# Side-chain swaps in a nanobody directed at LpqV

The site on the putative lipoprotein LpqV of *Mycobacterium bovis* posed a problem of mixed chemistry. Its helices and loops presented many small nonpolar side chains among polar groups, and a binder had to cover the former without leaving the latter short of hydrogen bonds. All structures and binding effects described here were computational predictions, not experimental measurements.

Target sequence: CSRGGSSKAGRSSSVAGTLPAGVVGVSPAGVTTRVDAPAESTEEEYYQACHAARLWMDAQPGSGESLIEPYLAVVQASPSGVAGSWHIRWAALTPARQAAVIVAARAAANAECG

Starting nanobody: EVQLVESGGGLVKPGGSLRLSCAASGFTFSDSIMFWFRQAPGKEREFVSAIDKDGNTWYADSVKGRFTISRDNAKNSLYLQMNSLRAEDTAVYYCVTNDGLRGRSNFYWGQGTLVTVSS

Residues were numbered sequentially along each chain, not by an antibody scheme. Every swap was made in the nanobody, and each mutant was compared with its parent, the best design so far, termed the reference.

## Valine in place of Gly100 and threonine in place of Ser105

Predicted affinity increased greatly after these two CDR3 swaps. Gly100 had only grazed target Ala29 and Gly30, whereas valine rested against Gly30. Ser105 had made marginal contact, whereas threonine met target Gly30 and hydrogen-bonded to its backbone and to both the backbone and side chain of Thr32.

Elsewhere, binder Asn98 traded packing on target Gly30 for a hydrogen bond to the Ala29 backbone, binder Lys64 settled against target Ala59, and binder Ile33 eased away from Ala29. The β-branched residues may have steadied CDR3 against the target loop, although their contributions could not be separated. Both were carried forward.

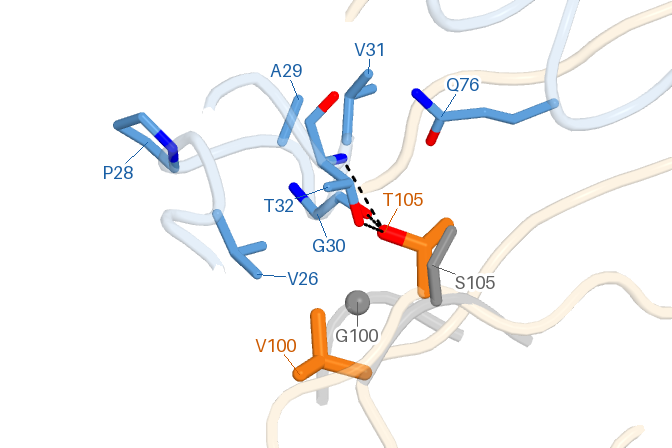
Valine in place of Gly100 and threonine in place of Ser105, with old side chains gray, new ones orange, and target residues including Ala29, Gly30 and Thr32 blue. Here and below, any dashes link polar atoms that lie close in one sampled model; only those that persist from model to model count as bonds in the text.

## Threonine in place of Asn98

Threonine at this CDR3 position strongly destabilized the modelled complex. Asn98 had hydrogen-bonded to the backbone of target Ala29 and Gly30, which the shorter threonine perhaps could not reach. No reliable pose was available to check this, and Asn98 was kept.

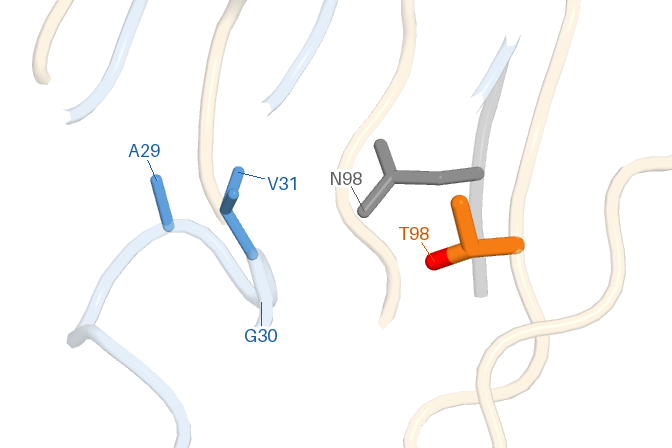
Threonine in place of Asn98, beside target Ala29, Gly30 and Val31.

## Phenylalanine in place of Ile33 and proline in place of Thr105

Computed target engagement improved with this pair. In CDR1, Ile33 had merely brushed target Ala29 and Ala73, while the larger phenylalanine lay against both and against Val31, Glu69 and Pro70. Proline, lacking a hydroxyl and a backbone NH, gave up the hydrogen bonds of Thr105, and binder Val100 lost its packing on target Gly30. The ring's wider coverage plausibly outweighed these losses, and the double mutant became the reference.

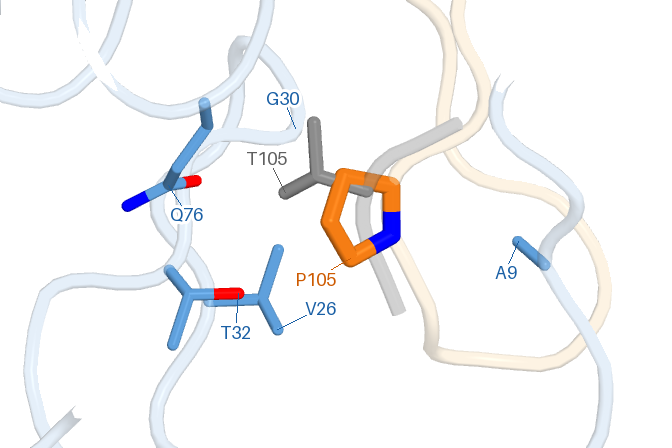
Proline in place of Thr105 near target Gly30, Thr32 and Gln76, with the old binder laid onto the new pose.

## Methionine in place of Trp58 and tryptophan in place of Asn106

This mutant's predicted engagement faded sharply, and it could not be placed with confidence. Trp58 in CDR2 had covered target Trp56, Gln60 and Pro70, while Asn106 in CDR3 had no stable partner. Either losing the flat ring at 58 or adding bulk at 106 could have been responsible. Neither swap was retained.

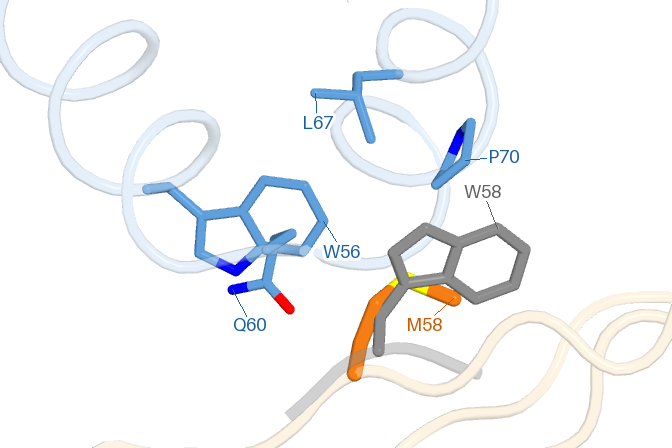
Methionine in place of Trp58, with target Trp56, Gln60, Leu67 and Pro70.

## Serine in place of Asp52 and glycine in place of Arg102

These swaps seemed to leave predicted affinity lower. Neither position, in CDR2 and CDR3 respectively, touched the target consistently before or after, and binder Val100 even regained target Gly30. The contacts therefore did not explain the decline, and the reference stood.

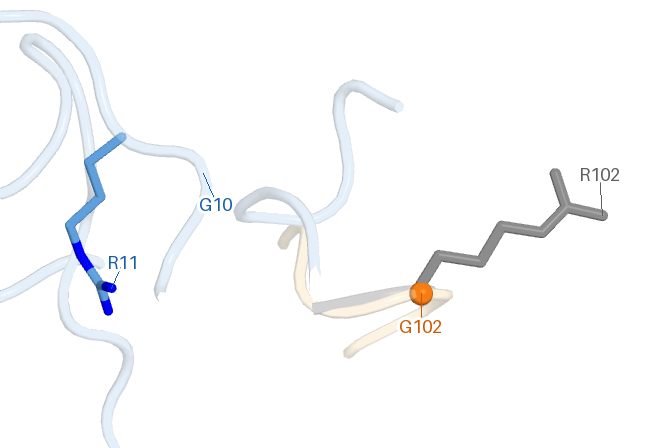
Glycine in place of Arg102, with target Gly10 and Arg11.

## Glutamine in place of Trp58 and histidine in place of Arg102

Modelled affinity decreased steeply following these swaps, and no dependable pose emerged. Arg102 had lacked a lasting contact, so the likelier cause was exchanging the ring that covered target Trp56 and Pro70 for a polar amide, though this pair alone could not establish that. Both were discarded.

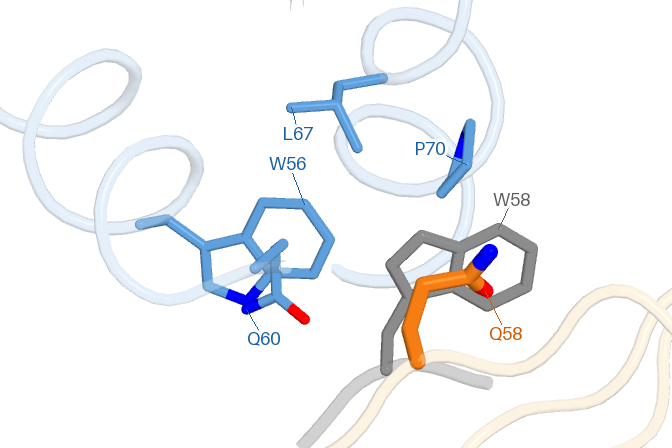
Glutamine in place of Trp58, with target Trp56, Gln60, Leu67 and Pro70.

## Serine in place of Phe107

Serine here severely destabilized the predicted complex, leaving its geometry uncertain. Phe107 in CDR3 had leaned on target Gln76 and Ala77, and a small polar side chain presumably could not cover that helical surface. Phenylalanine was kept.

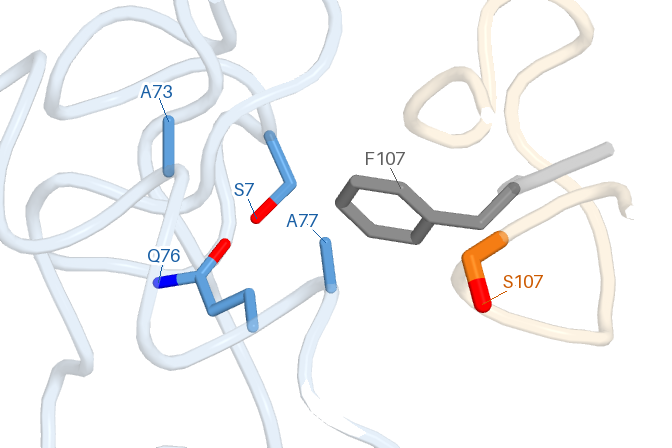
Serine in place of Phe107, with target Ala73, Gln76 and Ala77.

## Proline in place of Arg104

With proline at 104, computed engagement was comparable to the reference. Neither residue at this CDR3 position held a steady target contact. Binder Val100 and Pro105 gained packing on target Gly30 and Thr32, respectively, without evident benefit, and the swap was not adopted.

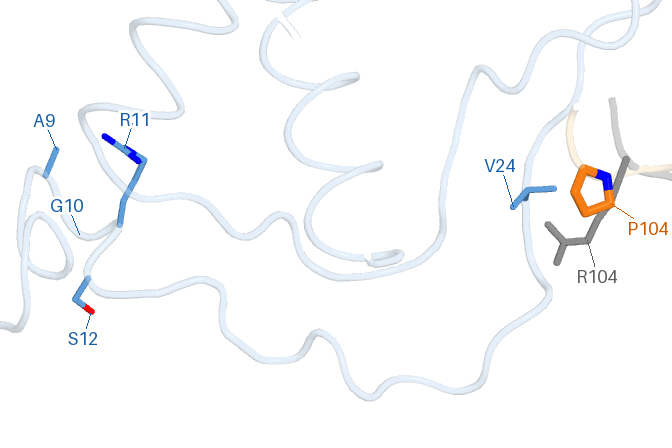
Proline in place of Arg104, with target Gly10, Arg11, Ser12 and Val24.

## Asparagine in place of Tyr59 and tryptophan in place of Phe107

This mutant's engagement was expected to remain steady. Position 59 in CDR2 kept its hydrogen bond to target Gln60, probably because that bond used the binder's backbone. Trp107 preserved the packing on target Gln76 and Ala77, reached Ala73 and hydrogen-bonded to the Gln76 backbone, while binder Phe33 lost target Glu69. The changes brought no net advantage, and the reference was retained.

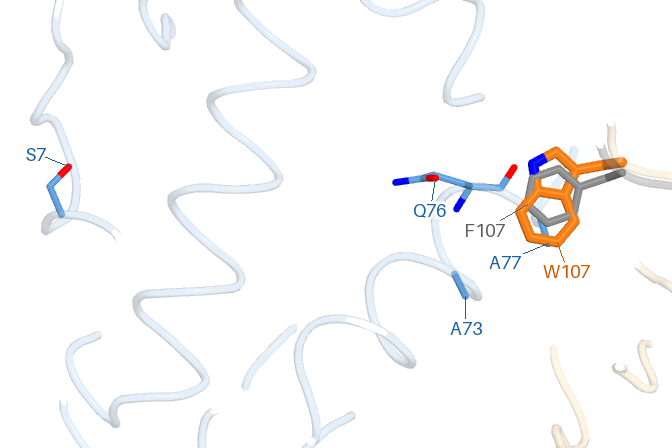
Tryptophan in place of Phe107, with target Ala73, Gln76 and Ala77.

## Glutamine in place of Trp58 alone

Glutamine by itself appeared to leave predicted affinity far lower, with no trustworthy pose. The earlier collapse thus did not require histidine at 102. A flexible amide was probably a poor substitute for a ring against target Trp56, Gln60 and Pro70, and the swap was rejected.

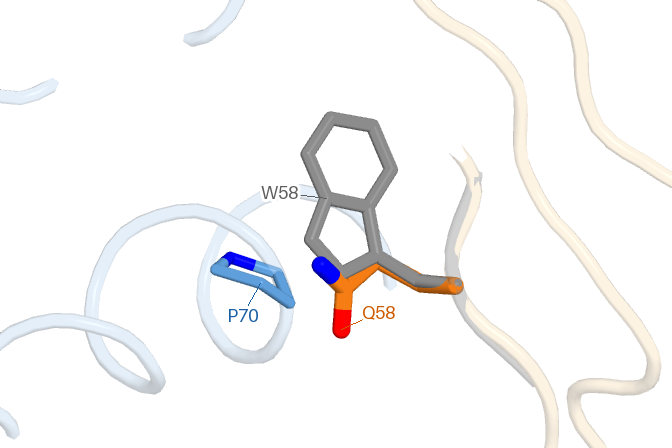
Glutamine in place of Trp58 near target Pro70, with the old binder laid onto the new pose.

## Tyrosine in place of Trp58

Predicted affinity increased slightly with tyrosine. It maintained the contacts with target Trp56, Gln60 and Pro70 and, in this model, added Leu67. Set beside the methionine and glutamine mutants, this suggested that the patch preferred an aromatic face. The mutant became the reference.

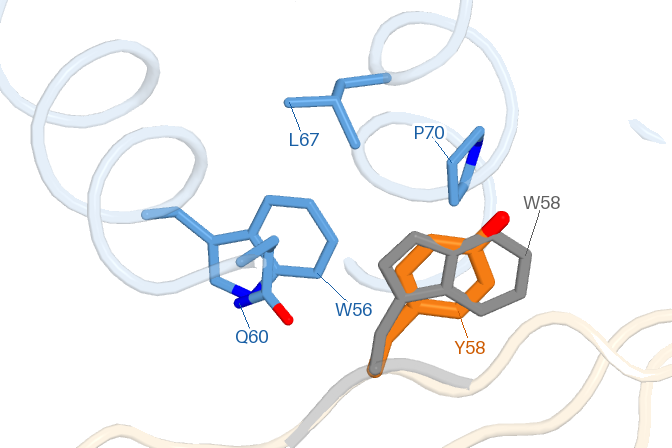
Tyrosine in place of Trp58, with target Trp56, Gln60, Leu67 and Pro70.

## Methionine in place of Phe33

Methionine left the stability of the modelled complex essentially unchanged. It kept target Pro70 and Ala73 but relinquished Ala29, Val31 and Glu69, while binder Arg104 gained a hydrogen bond to the backbone of target Gly22. Nonpolar cover of Pro70 and Ala73 may have sufficed, or the new bond may have compensated. Phe33 stayed.

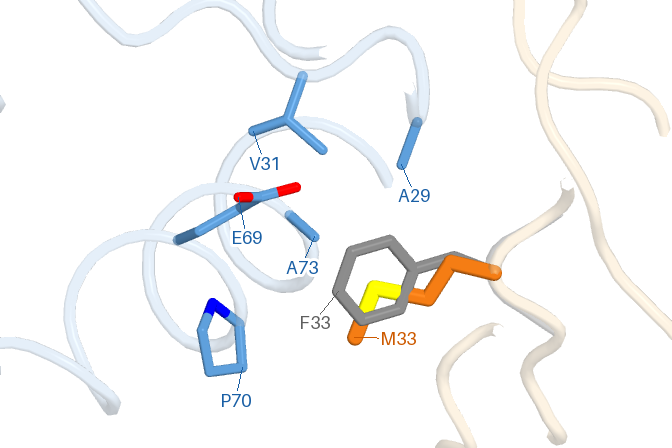
Methionine in place of Phe33, with target Ala29, Val31, Glu69, Pro70 and Ala73.

## Arginine in place of Phe33 and tryptophan in place of Gly103

Predicted engagement of this mutant fell drastically, and no credible arrangement was found. Arginine would have brought charge into the largely nonpolar patch beneath Phe33, despite nearby target Glu69. Gly103 had no persistent contact, but tryptophan there might have distorted CDR3. The cause remained unresolved, and both swaps were dropped.

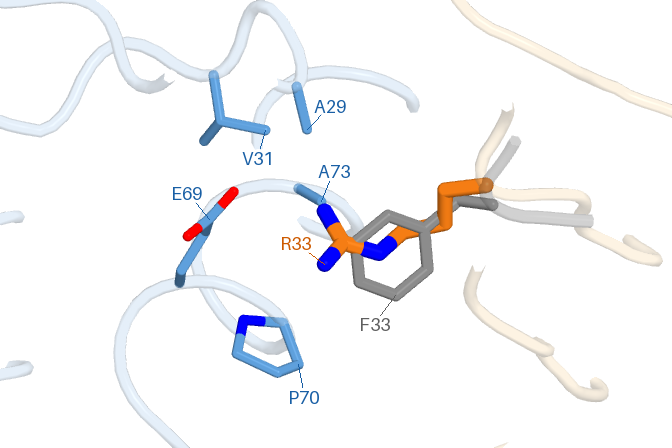
Arginine in place of Phe33, with target Ala29, Val31, Glu69, Pro70 and Ala73.

## Threonine in place of Pro105

Restoring threonine seemed to leave computed affinity higher. Proline had no steady contact, whereas threonine again met target Gly30 and hydrogen-bonded to the Gly30 and Thr32 backbones and the Thr32 side chain. Binder Val100 also returned to Gly30. This single swap isolated threonine's advantage over proline, probably rooted in those bonds, and implied that Phe33 had driven the earlier joint gain. It was carried forward.

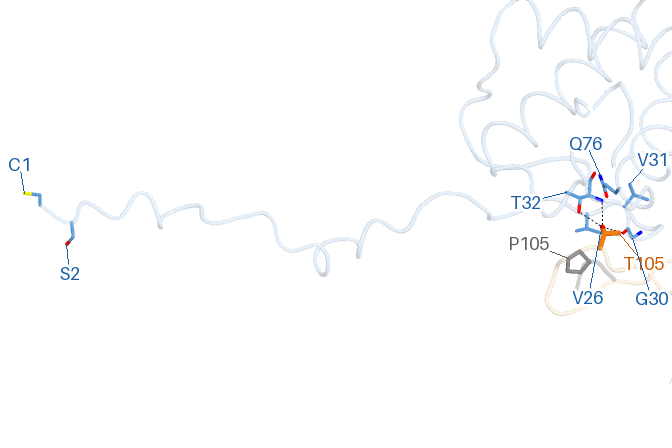
Threonine in place of Pro105, with target Gly30, Val31 and Thr32.

## Tryptophan in place of Tyr58

Predicted affinity was maintained on returning to tryptophan. Both rings lay against target Trp56, Gln60 and Pro70, and neither engaged Leu67 in this comparison, while binder Phe35 lost target Ala77. Tyrosine's earlier edge therefore looked marginal, but Tyr58 remained.

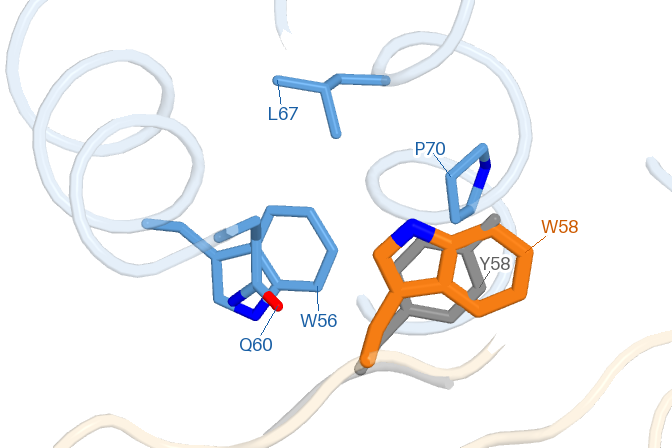
Tryptophan in place of Tyr58, with target Trp56, Gln60, Leu67 and Pro70.

## The resulting design and the preferences of the site

The best design overall carried Phe33, Tyr58, Val100 and Thr105, and its predicted binding was far better than that of the start.

Final sequence: EVQLVESGGGLVKPGGSLRLSCAASGFTFSDSFMFWFRQAPGKEREFVSAIDKDGNTYYADSVKGRFTISRDNAKNSLYLQMNSLRAEDTAVYYCVTNDVLRGRTNFYWGQGTLVTVSS

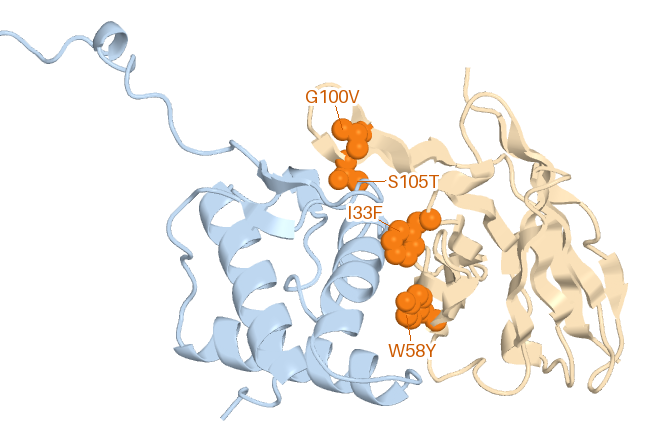
The whole final complex, with the target pale blue, the binder pale orange and the side chains that differ from the start as orange spheres.

The predictions favored broad side chains over the target helices: tyrosine or tryptophan at binder position 58, phenylalanine or methionine at 33, and phenylalanine at 107, where tryptophan also appeared acceptable. Binder Phe35, Phe37, Phe47 and Trp109 extended this aromatic surface, although they were never varied.

Along the target loop from Ala29 to Thr32, the models favored hydrogen bonding through binder Asn98 and Thr105, accompanied by Val100, whose separate value was untested. They disfavored glutamine at 58, serine at 107, threonine at 98 and proline at 105. Methionine at 58, arginine at 33, tryptophan at 103 or 106, and serine at 52 with glycine at 102 also warranted caution, though only on the evidence of paired swaps.